The target is the bacterial [ribosomal protein bS18]-alanine N-acetyltransferase.

Target sequence: MRKEDIPRASHIERLSFPNPWSSNIFSVELEKEDFAFYYVMEYQHSLVAYGGYWKIRNEAHLITFAVHPSFRRKGLGSQLLQYLLKEIEKQNLDKVTLEVRSSNSTAQKFYQESGFKRIAIRPQYYIDTNEDAIVYWKILHPPLD

Starting antibody Fv, with its heavy and light chains each numbered sequentially: VH: QVQLQESGPGLVKPSETLSLTCTVSGFSVEYQDFHWVRQAPGKGLEWLGVIYKGGYTYYNTPFTSRLTISVDTSKNQFSLKLSSVTAADTAVYYCARSDRGVIEHWGQGTLVTVSS VL: EIVLTQSPDFQSVTPKEKVTITCRASQSIDDFLHWYQQKPDQSPKLLIKHANKLQSGIPSRFSGSGSGTDFTLTINSLEAEDAATYYCQQNYSSPFTFGQGTKLEIK

Predicted structure:
């Protein structure tokens, strides 16, 4: 993701999250070059998805991931996620973790189909709805024999 | 069920370092963004800074040389250190939690008085 | 830095009346404007986020409007418990800033 991508990413952000980031918050995220990594996806010359993770110790924490509503169900989310997972593997990290709303069954199914496992619940994590977060992990380095 | 609780000395001498801790219960500090906000007696709210998940910080401009915000995941705490304090730093100090930049949870606040 | 200027600084109001508080930003902040209530000796409490979205558990007599630079908090039919100081706050850019506050008292 580059500064020039922020206006289009911000548009998708507002369509995707009840607490969307401002364009200036995206700018701050791009300044975190040591540990924050953000990518965009273009489809037919339009920015249609973005995602990013933070490297924390030996883990990747998926911070944001969104596909423009008009471009969902075209496999674009899976392509972006696989790209992120390959970049994370290049950094030799042990696992990828994320949180998702308990009511968001579509996102949970998406991550389960991508090899993430449901590990924990964070009670009342989402203040706006008083809703639990479901924690998912994907292990990148399987246990030794 | 989420609770934030400030703790630390209520009195600090001029030129010393103000040190406060916020204890978090109900969820892990590892996955959250936390703020410090203060309010001088009879005055408005002043945003001091934020520590994002992953340890990245952003301080309000007047405090960039004096303020340190840090996280201790083992104790489920985050902290504030403000060096070289003066009487102007006398305030109620709040710790707070944000969700994607919206501050939604606040601690009870703790009064810190800077006096000889 | 984005400056938020509230009006009025103070208002003495009768219960059941409609109250309007304004917040003006020094530049456009779209709808990245949030309203907080602070009762005496209490922490601030989020009322409205993103200019017009009522936070869960907040009475429906509170509403917000505006976009860009001019924002309004409205209390329809004031209750005695609404005596407090009200702050607007922006998270459009860092540093985050608050308005100077508007104190409401009950006559």
């Amino acid at each position: 993701m580059r500064k020039e991508d922020i206006p289009r990413a911000s548009h998708i952000e507002r369509l995707s999250f009840p607490n969307p980031w401002s364009s200036n918050i995206f700018s701050v995220e791009l300044e975190k070059e040591d540990f924050a990594f953000y990518y965009v996806m273009e489809y037919q010359h339009s920015l249609v998805a973005y995602g990013g993770y933070w490297k924390i110790r030996n883990e990747a924490h998926l911070i944001t991931f969104a596909v423009h509503p008009s471009f969902r169900r075209k496999g674009l989310g899976s392509q972006l996620l696989q790209y992120l997972l390959k970049e994370i593997e290049k950094q030799n990290l042990d696992k990828v973790t994320l949180e998702v709303r308990s009511s968001n069954s579509t996102a949970q199914k998406f991550y389960q189909e991508s090899g993430f496992k449901r590990i924990a619940i964070r009670p009342q994590y989402y203040i706006d709805t008083n809703e639990d977060a479901i924690v998912y992990w994907k292990i990148l380095h399987p246990p030794l024999d | 069920q989420v609770q934030l609780q400030e703790s630390g000395p209520g009195l600090v001498k001029p030129s010393e370092t103000l040190s406060l801790t916020c204890t978090v219960s109900g969820f892990s500090v590892e996955y959250q963004d936390f703020h410090w906000v203060r309010q001088a007696p009879g005055k408005g709210l002043e945003w001091l800074g934020v520590i994002y998940k992953g340890g990245y910080t952003y301080y309000n401009t007047p405090f960039t040389s004096r303020l340190t915000i840090s996280v201790d995941t083992s104790k489920n705490q985050f902290s504030l250190k403000l060096s070289s304090v003066t009487a102007a730093d006398t305030a109620v100090y709040y710790c707070a939690r944000s969700d994607r930049g919206v501050i939604e949870h606040w601690g009870q606040g703790t009064l810190v008085t800077v006096s000889s | 830095e984005i400056v938020l200027t509230q009006s009025p600084d103070f208002q003495s109001v009768t219960p059941k009346e409609k109250v309007t508080i304004t917040c003006r930003a020094s530049q456009s902040i779209d709808d990245f404007l949030h309203w907080y209530q602070q009762k005496p000796d209490q922490s601030p409490k989020l009322l409205i986020k993103h200019a017009n979205k009522l936070q869960s558990g907040i009475p429906s007599r509170f509403s917000g409007s505006g976009s860009g630079t001019d924002f309004t908090l409205t209390i329809n039919s004031l209750e005695a418990e609404d005596a407090a100081t009200y702050y607007c706050q922006q998270n459009y850019s860092s540093p985050f800033t608050f308005g100077q506050g508007t104190k409401l008292e009950i006559k």

All structures and binding effects described here are predicted by computer, not measured.

The first variant combines heavy D99→S and R100→L in CDR-H3. D99 hydrogen-bonds to target N19. R100 forms a salt bridge with target E13, lies against F17, N19 and W21, and hydrogen-bonds to T64 and the N19 backbone. Predicted binding moves sharply downward from the starting design, which remains the incumbent. No reliable complex emerges. Leucine cannot reproduce arginine's charge or side-chain hydrogen bonds, a plausible cause, although the serine may contribute.

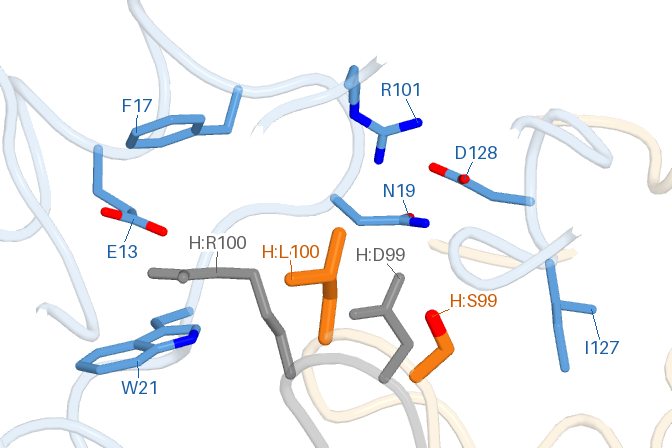
Heavy R100→L and D99→S near target E13, F17, N19 and W21, with old side chains gray, new ones orange and target residues blue. Throughout, dashed lines are the polar contacts of just the one model drawn; the text follows the consensus of the predictions, so the two can differ.

Heavy E30→I replaces the CDR-H1 salt-bridge partner of target R57, while light Y92→H alters a CDR-L3 residue touching target S22 and N24. Weighed against the incumbent, this variant is predicted to bind far worse. Its placement is uncertain, but the missing charge pair, the smaller ring or both could be responsible.

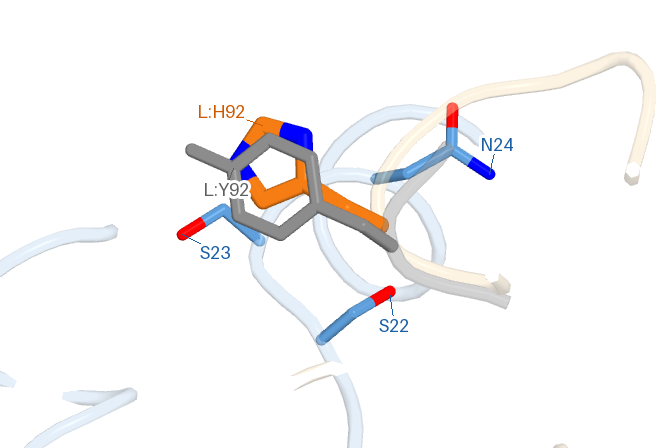
Light Y92→H beside target S22, S23 and N24.

The next variant pairs heavy E104→I in CDR-H3 with light N91→T in CDR-L3. E104 hydrogen-bonds to target N19 and rests on I127, whereas N91 only grazes target S22 and I25. Carrying both changes, the binder is severely impaired in modelled binding. There is no dependable structure to inspect. Both replacements branch close to the backbone, which these loops may accommodate poorly.

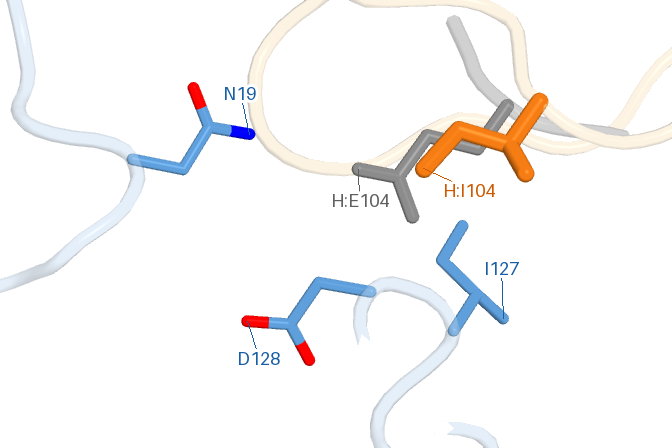
Heavy E104→I with target N19, I127 and D128.

Heavy Y31→F removes a hydroxyl from a CDR-H1 residue lying against target H61, E99 and R122. It comes with heavy K53→Y in CDR-H2, where lysine touches target W54 and I63. The computed binding outcome, relative to the incumbent, is a large loss. The new contacts are unresolved. A rigid ring may not fit where flexible lysine does, but the two changes cannot be separated.

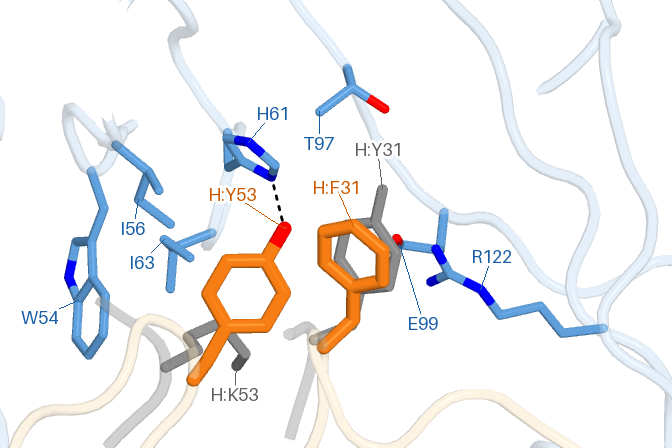
Heavy K53→Y and Y31→F among target W54, H61, I63, E99 and R122.

Light F32→T is a single change in CDR-L1, where phenylalanine sits against target W21 and S22. With it applied, binding is expected to be greatly reduced. Although the variant finds no convincing placement, the loss belongs to this position alone. Small, polar threonine probably cannot cover the surface that the ring covers.

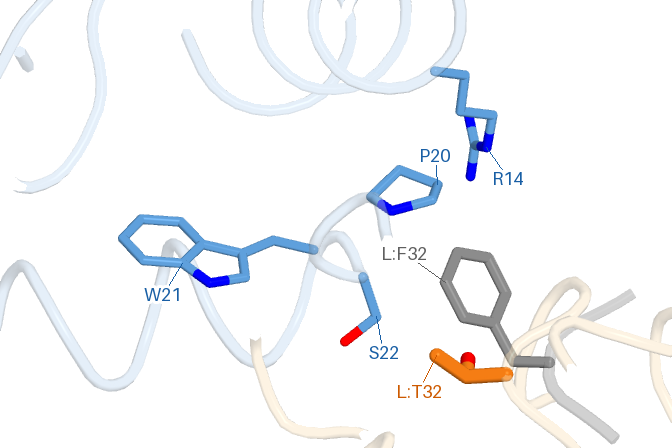
Light F32→T near target R14, P20, W21 and S22.

Heavy Y52→F alters a CDR-H2 ring touching target W54, and light Q55→M replaces a CDR-L2 residue that only brushes target I127 and D128. In this mutant, predicted binding is roughly preserved, and the incumbent stays. F52 still meets target W54, suggesting that the hydroxyl is dispensable, and M55 makes no lasting contact. Elsewhere, light F32 gains contact with target P20, while heavy R100 loses its hydrogen bond to target T64.

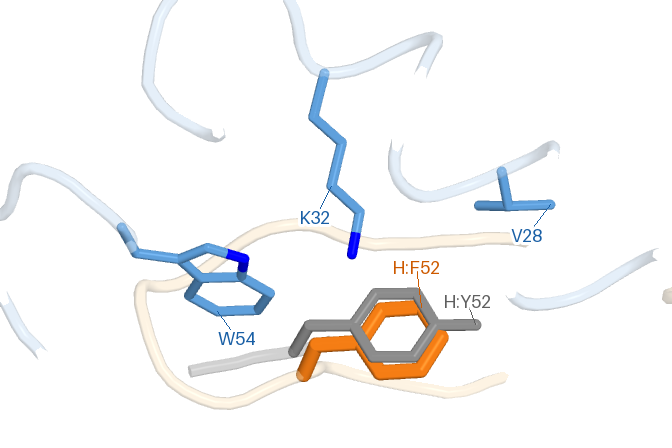
Heavy Y52→F with target V28, K32 and W54.

Heavy Q32→Y and H105→V change CDR-H1 and CDR-H3 together. Q32 lies against target Y125 and hydrogen-bonds to it, and H105 leans on target I127. The direction of predicted binding is steeply downward. Without a trustworthy complex, the explanation is tentative: tyrosine may crowd this target loop, or valine may fall short of it.

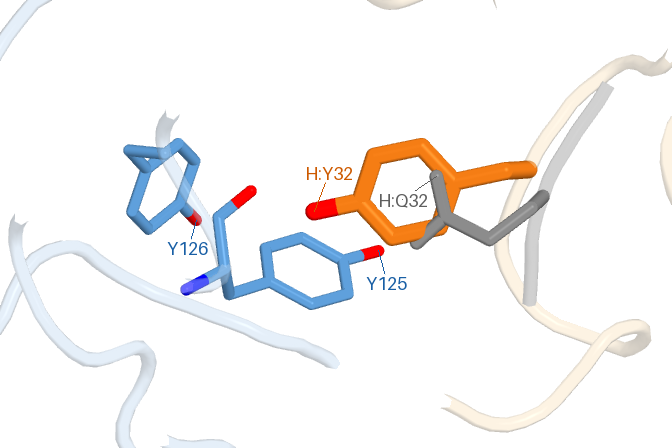
Heavy Q32→Y, laid onto the incumbent's pose, near target Y125 and Y126.

Heavy Q32→R replaces the same partner of target Y125, now alongside heavy Y56→L in CDR-H2, where tyrosine meets target F35. Compared with the incumbent, the variant's modelled binding is judged far worse. Its contacts cannot be assigned. Both variants lacking Q32 fare badly, hinting that larger residues fit poorly there, but each carries a second change, here the removal of an aromatic ring.

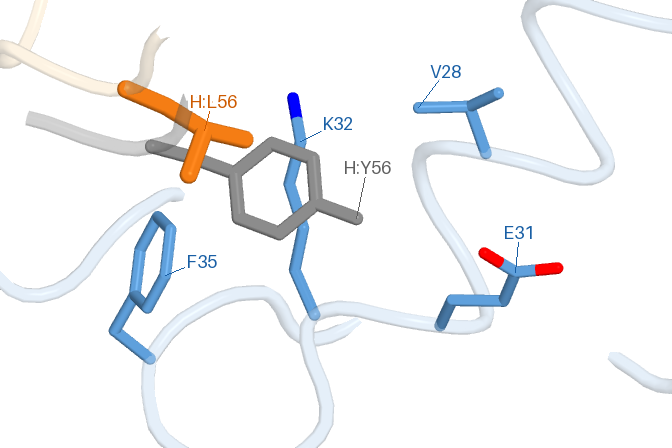
Heavy Y56→L near target V28, E31, K32 and F35.

Heavy Y56→F keeps a ring at the position facing target F35. Its companion, light K49→Y, replaces a framework lysine that hydrogen-bonds to target N19 and forms a salt bridge with D128. Carrying this pair, the binder is predicted to be strongly impaired in binding. No clear binding geometry results. Exchanging lysine for a bulky neutral ring could be the cause, though the missing hydroxyl at heavy 56 may also matter.

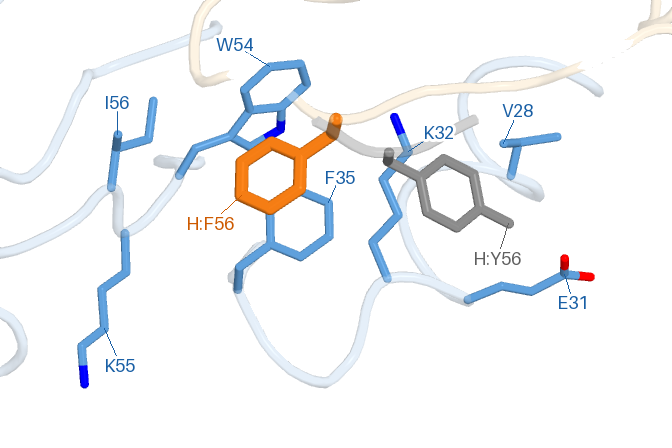
Heavy Y56→F among target K32, F35, W54 and I56.

Light S94→Y enlarges a CDR-L3 residue that scarcely reaches target I25. The predicted binding outcome is a gain, and this variant becomes the incumbent. Y94 lies against both I25 and V28 on a target helix, probably burying hydrophobic surface that serine leaves open. The gain comes despite the loss of hydrogen bonds from heavy Q32 to target Y125 and from heavy R100 to target T64.

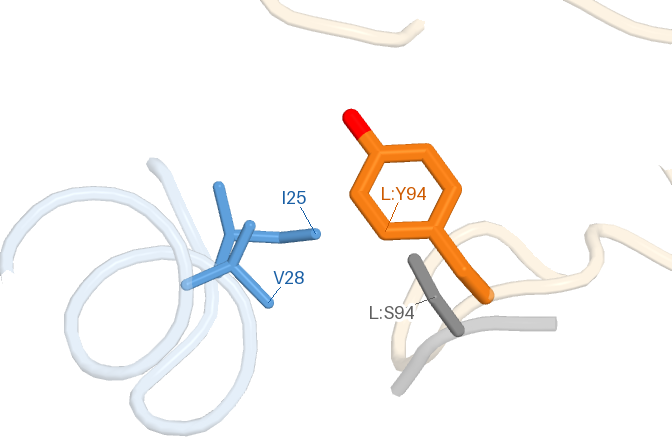
Light S94→Y beside target I25 and V28.

On this background, heavy R97→I and R100→W replace two CDR-H3 arginines. R97 hydrogen-bonds to the backbone of target Y125 and touches I127. R100 pairs with target E13, contacts F17, N19 and W21, and hydrogen-bonds to the N19 and I63 backbones. With both changes applied, binding is expected to fall greatly. The complex is poorly defined, but neither hydrophobic replacement is likely to sustain these polar interactions.

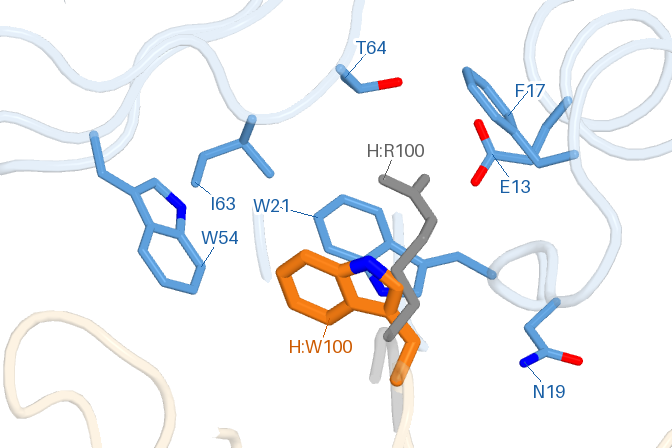
Heavy R100→W among target E13, F17, N19, W21 and I63.

Heavy R100→K retains the positive charge facing target E13, while heavy G54→N adds a side chain in CDR-H2, where glycine skims target I56. The mutant's computed binding is diminished. N54 reaches target F35, W54 and I56. K100 keeps the salt bridge but loses target F17 and the backbone hydrogen bonds, and heavy D99 trades its backbone hydrogen bond to target N19 for packing. Charge alone seems an incomplete substitute for arginine's flat guanidinium group, though N54 may share the blame.

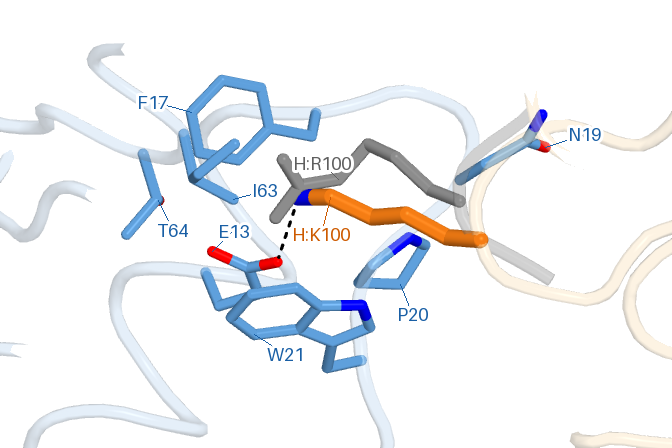
Heavy R100→K with target E13, F17, N19, W21 and I63.

Heavy Y58→F alters a CDR-H2 ring resting on target V28. With it, heavy E104→Q neutralizes a residue that hydrogen-bonds to target N19 and touches I127, close to the similarly charged D128. Predicted binding moves upward, and both changes join the incumbent. F58 now touches target K32 as well as V28, while Q104 keeps target I127 but loses the N19 bond. Heavy V2 and R97 gain hydrogen bonds to target Q124, and heavy Y56 to the target K55 backbone, although some other contacts lapse. Relief of charge repulsion is a reasonable explanation, but neither change is tested alone.

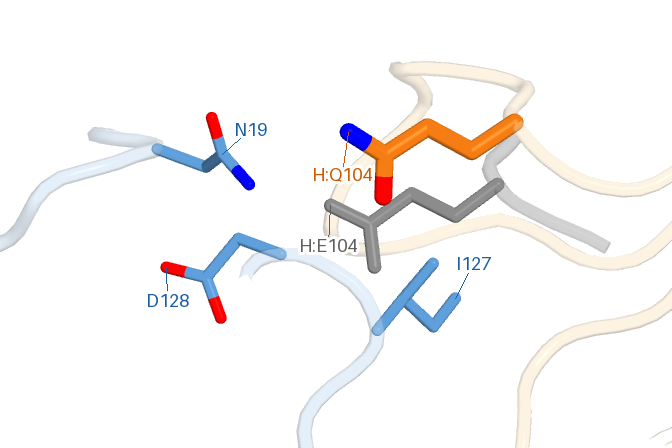
Heavy E104→Q near target N19, I127 and D128.

Heavy Y56→W and D99→Y enlarge two side chains. Y56 contacts target F35, W54 and I56 and hydrogen-bonds to the K55 backbone, while D99 touches and hydrogen-bonds to target N19. Set against the incumbent, the variant is predicted to bind better and takes its place. W56 spans target V28, K32 and F35, as heavy F58 lets go of V28. Y99 holds target N19 through a backbone hydrogen bond and extends across Y126, I127 and D128. Heavy R100 regains target F17, while heavy Y31 and Q32 lose hydrogen bonds to target Y125. Broader aromatic packing and one less negative charge near target D128 may both help, so the credit belongs to the pair.

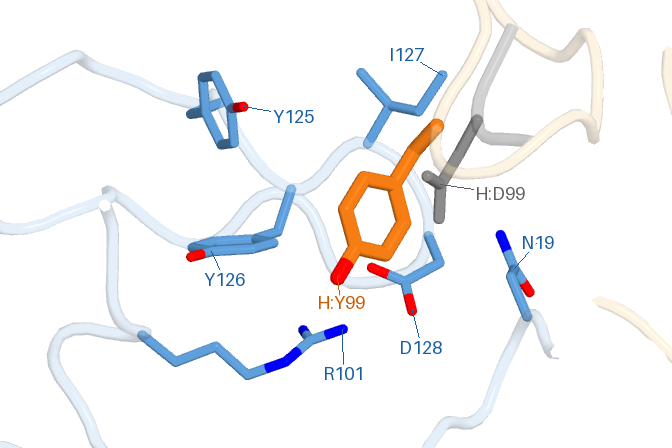
Heavy D99→Y among target N19, Y126, I127 and D128.

The best design overall carries light S94→Y with heavy Y56→W, Y58→F, D99→Y and E104→Q. It is predicted to bind far better than the start, and its interface is modelled with confidence.

Final sequence: VH: QVQLQESGPGLVKPSETLSLTCTVSGFSVEYQDFHWVRQAPGKGLEWLGVIYKGGWTFYNTPFTSRLTISVDTSKNQFSLKLSSVTAADTAVYYCARSYRGVIQHWGQGTLVTVSS VL: EIVLTQSPDFQSVTPKEKVTITCRASQSIDDFLHWYQQKPDQSPKLLIKHANKLQSGIPSRFSGSGSGTDFTLTINSLEAEDAATYYCQQNYSYPFTFGQGTKLEIK

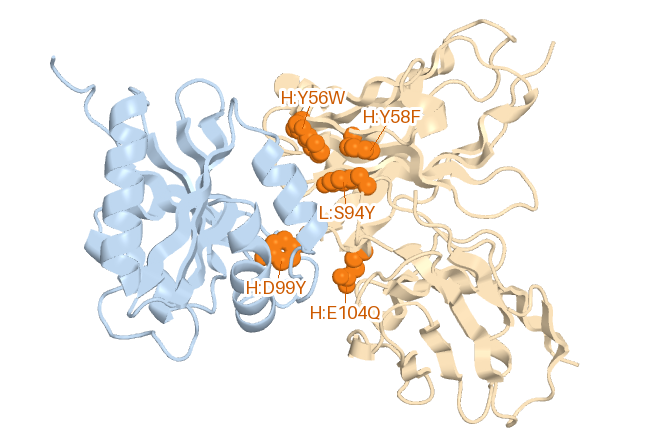
The whole final complex, with the target pale blue, the binder pale orange and side chains that differ from the start as orange spheres.

The predictions favor a binder that surrounds the target loop from F17 to S22. Arginine at heavy 100 suits this site by combining packing, backbone hydrogen bonding and a salt bridge to target E13, while an aromatic ring at light 32 covers target P20, W21 and S22. Large aromatics are also favored at light 94, against target I25 and V28, and jointly at heavy 56 and 99, against target F35 and Y126 to D128 respectively. Neutral, polar glutamine appears to suit heavy 104, and either tyrosine or phenylalanine serves at heavy 52.

The predictions argue against shrinking light F32 to threonine or replacing heavy R100, even with lysine, and suggest keeping acidic side chains away from target D128. Heavy E30, Y31, Q32, K53, R97 and H105 and light K49, N91 and Y92 are safest retained, although the evidence for these, as for R100, comes only from paired changes.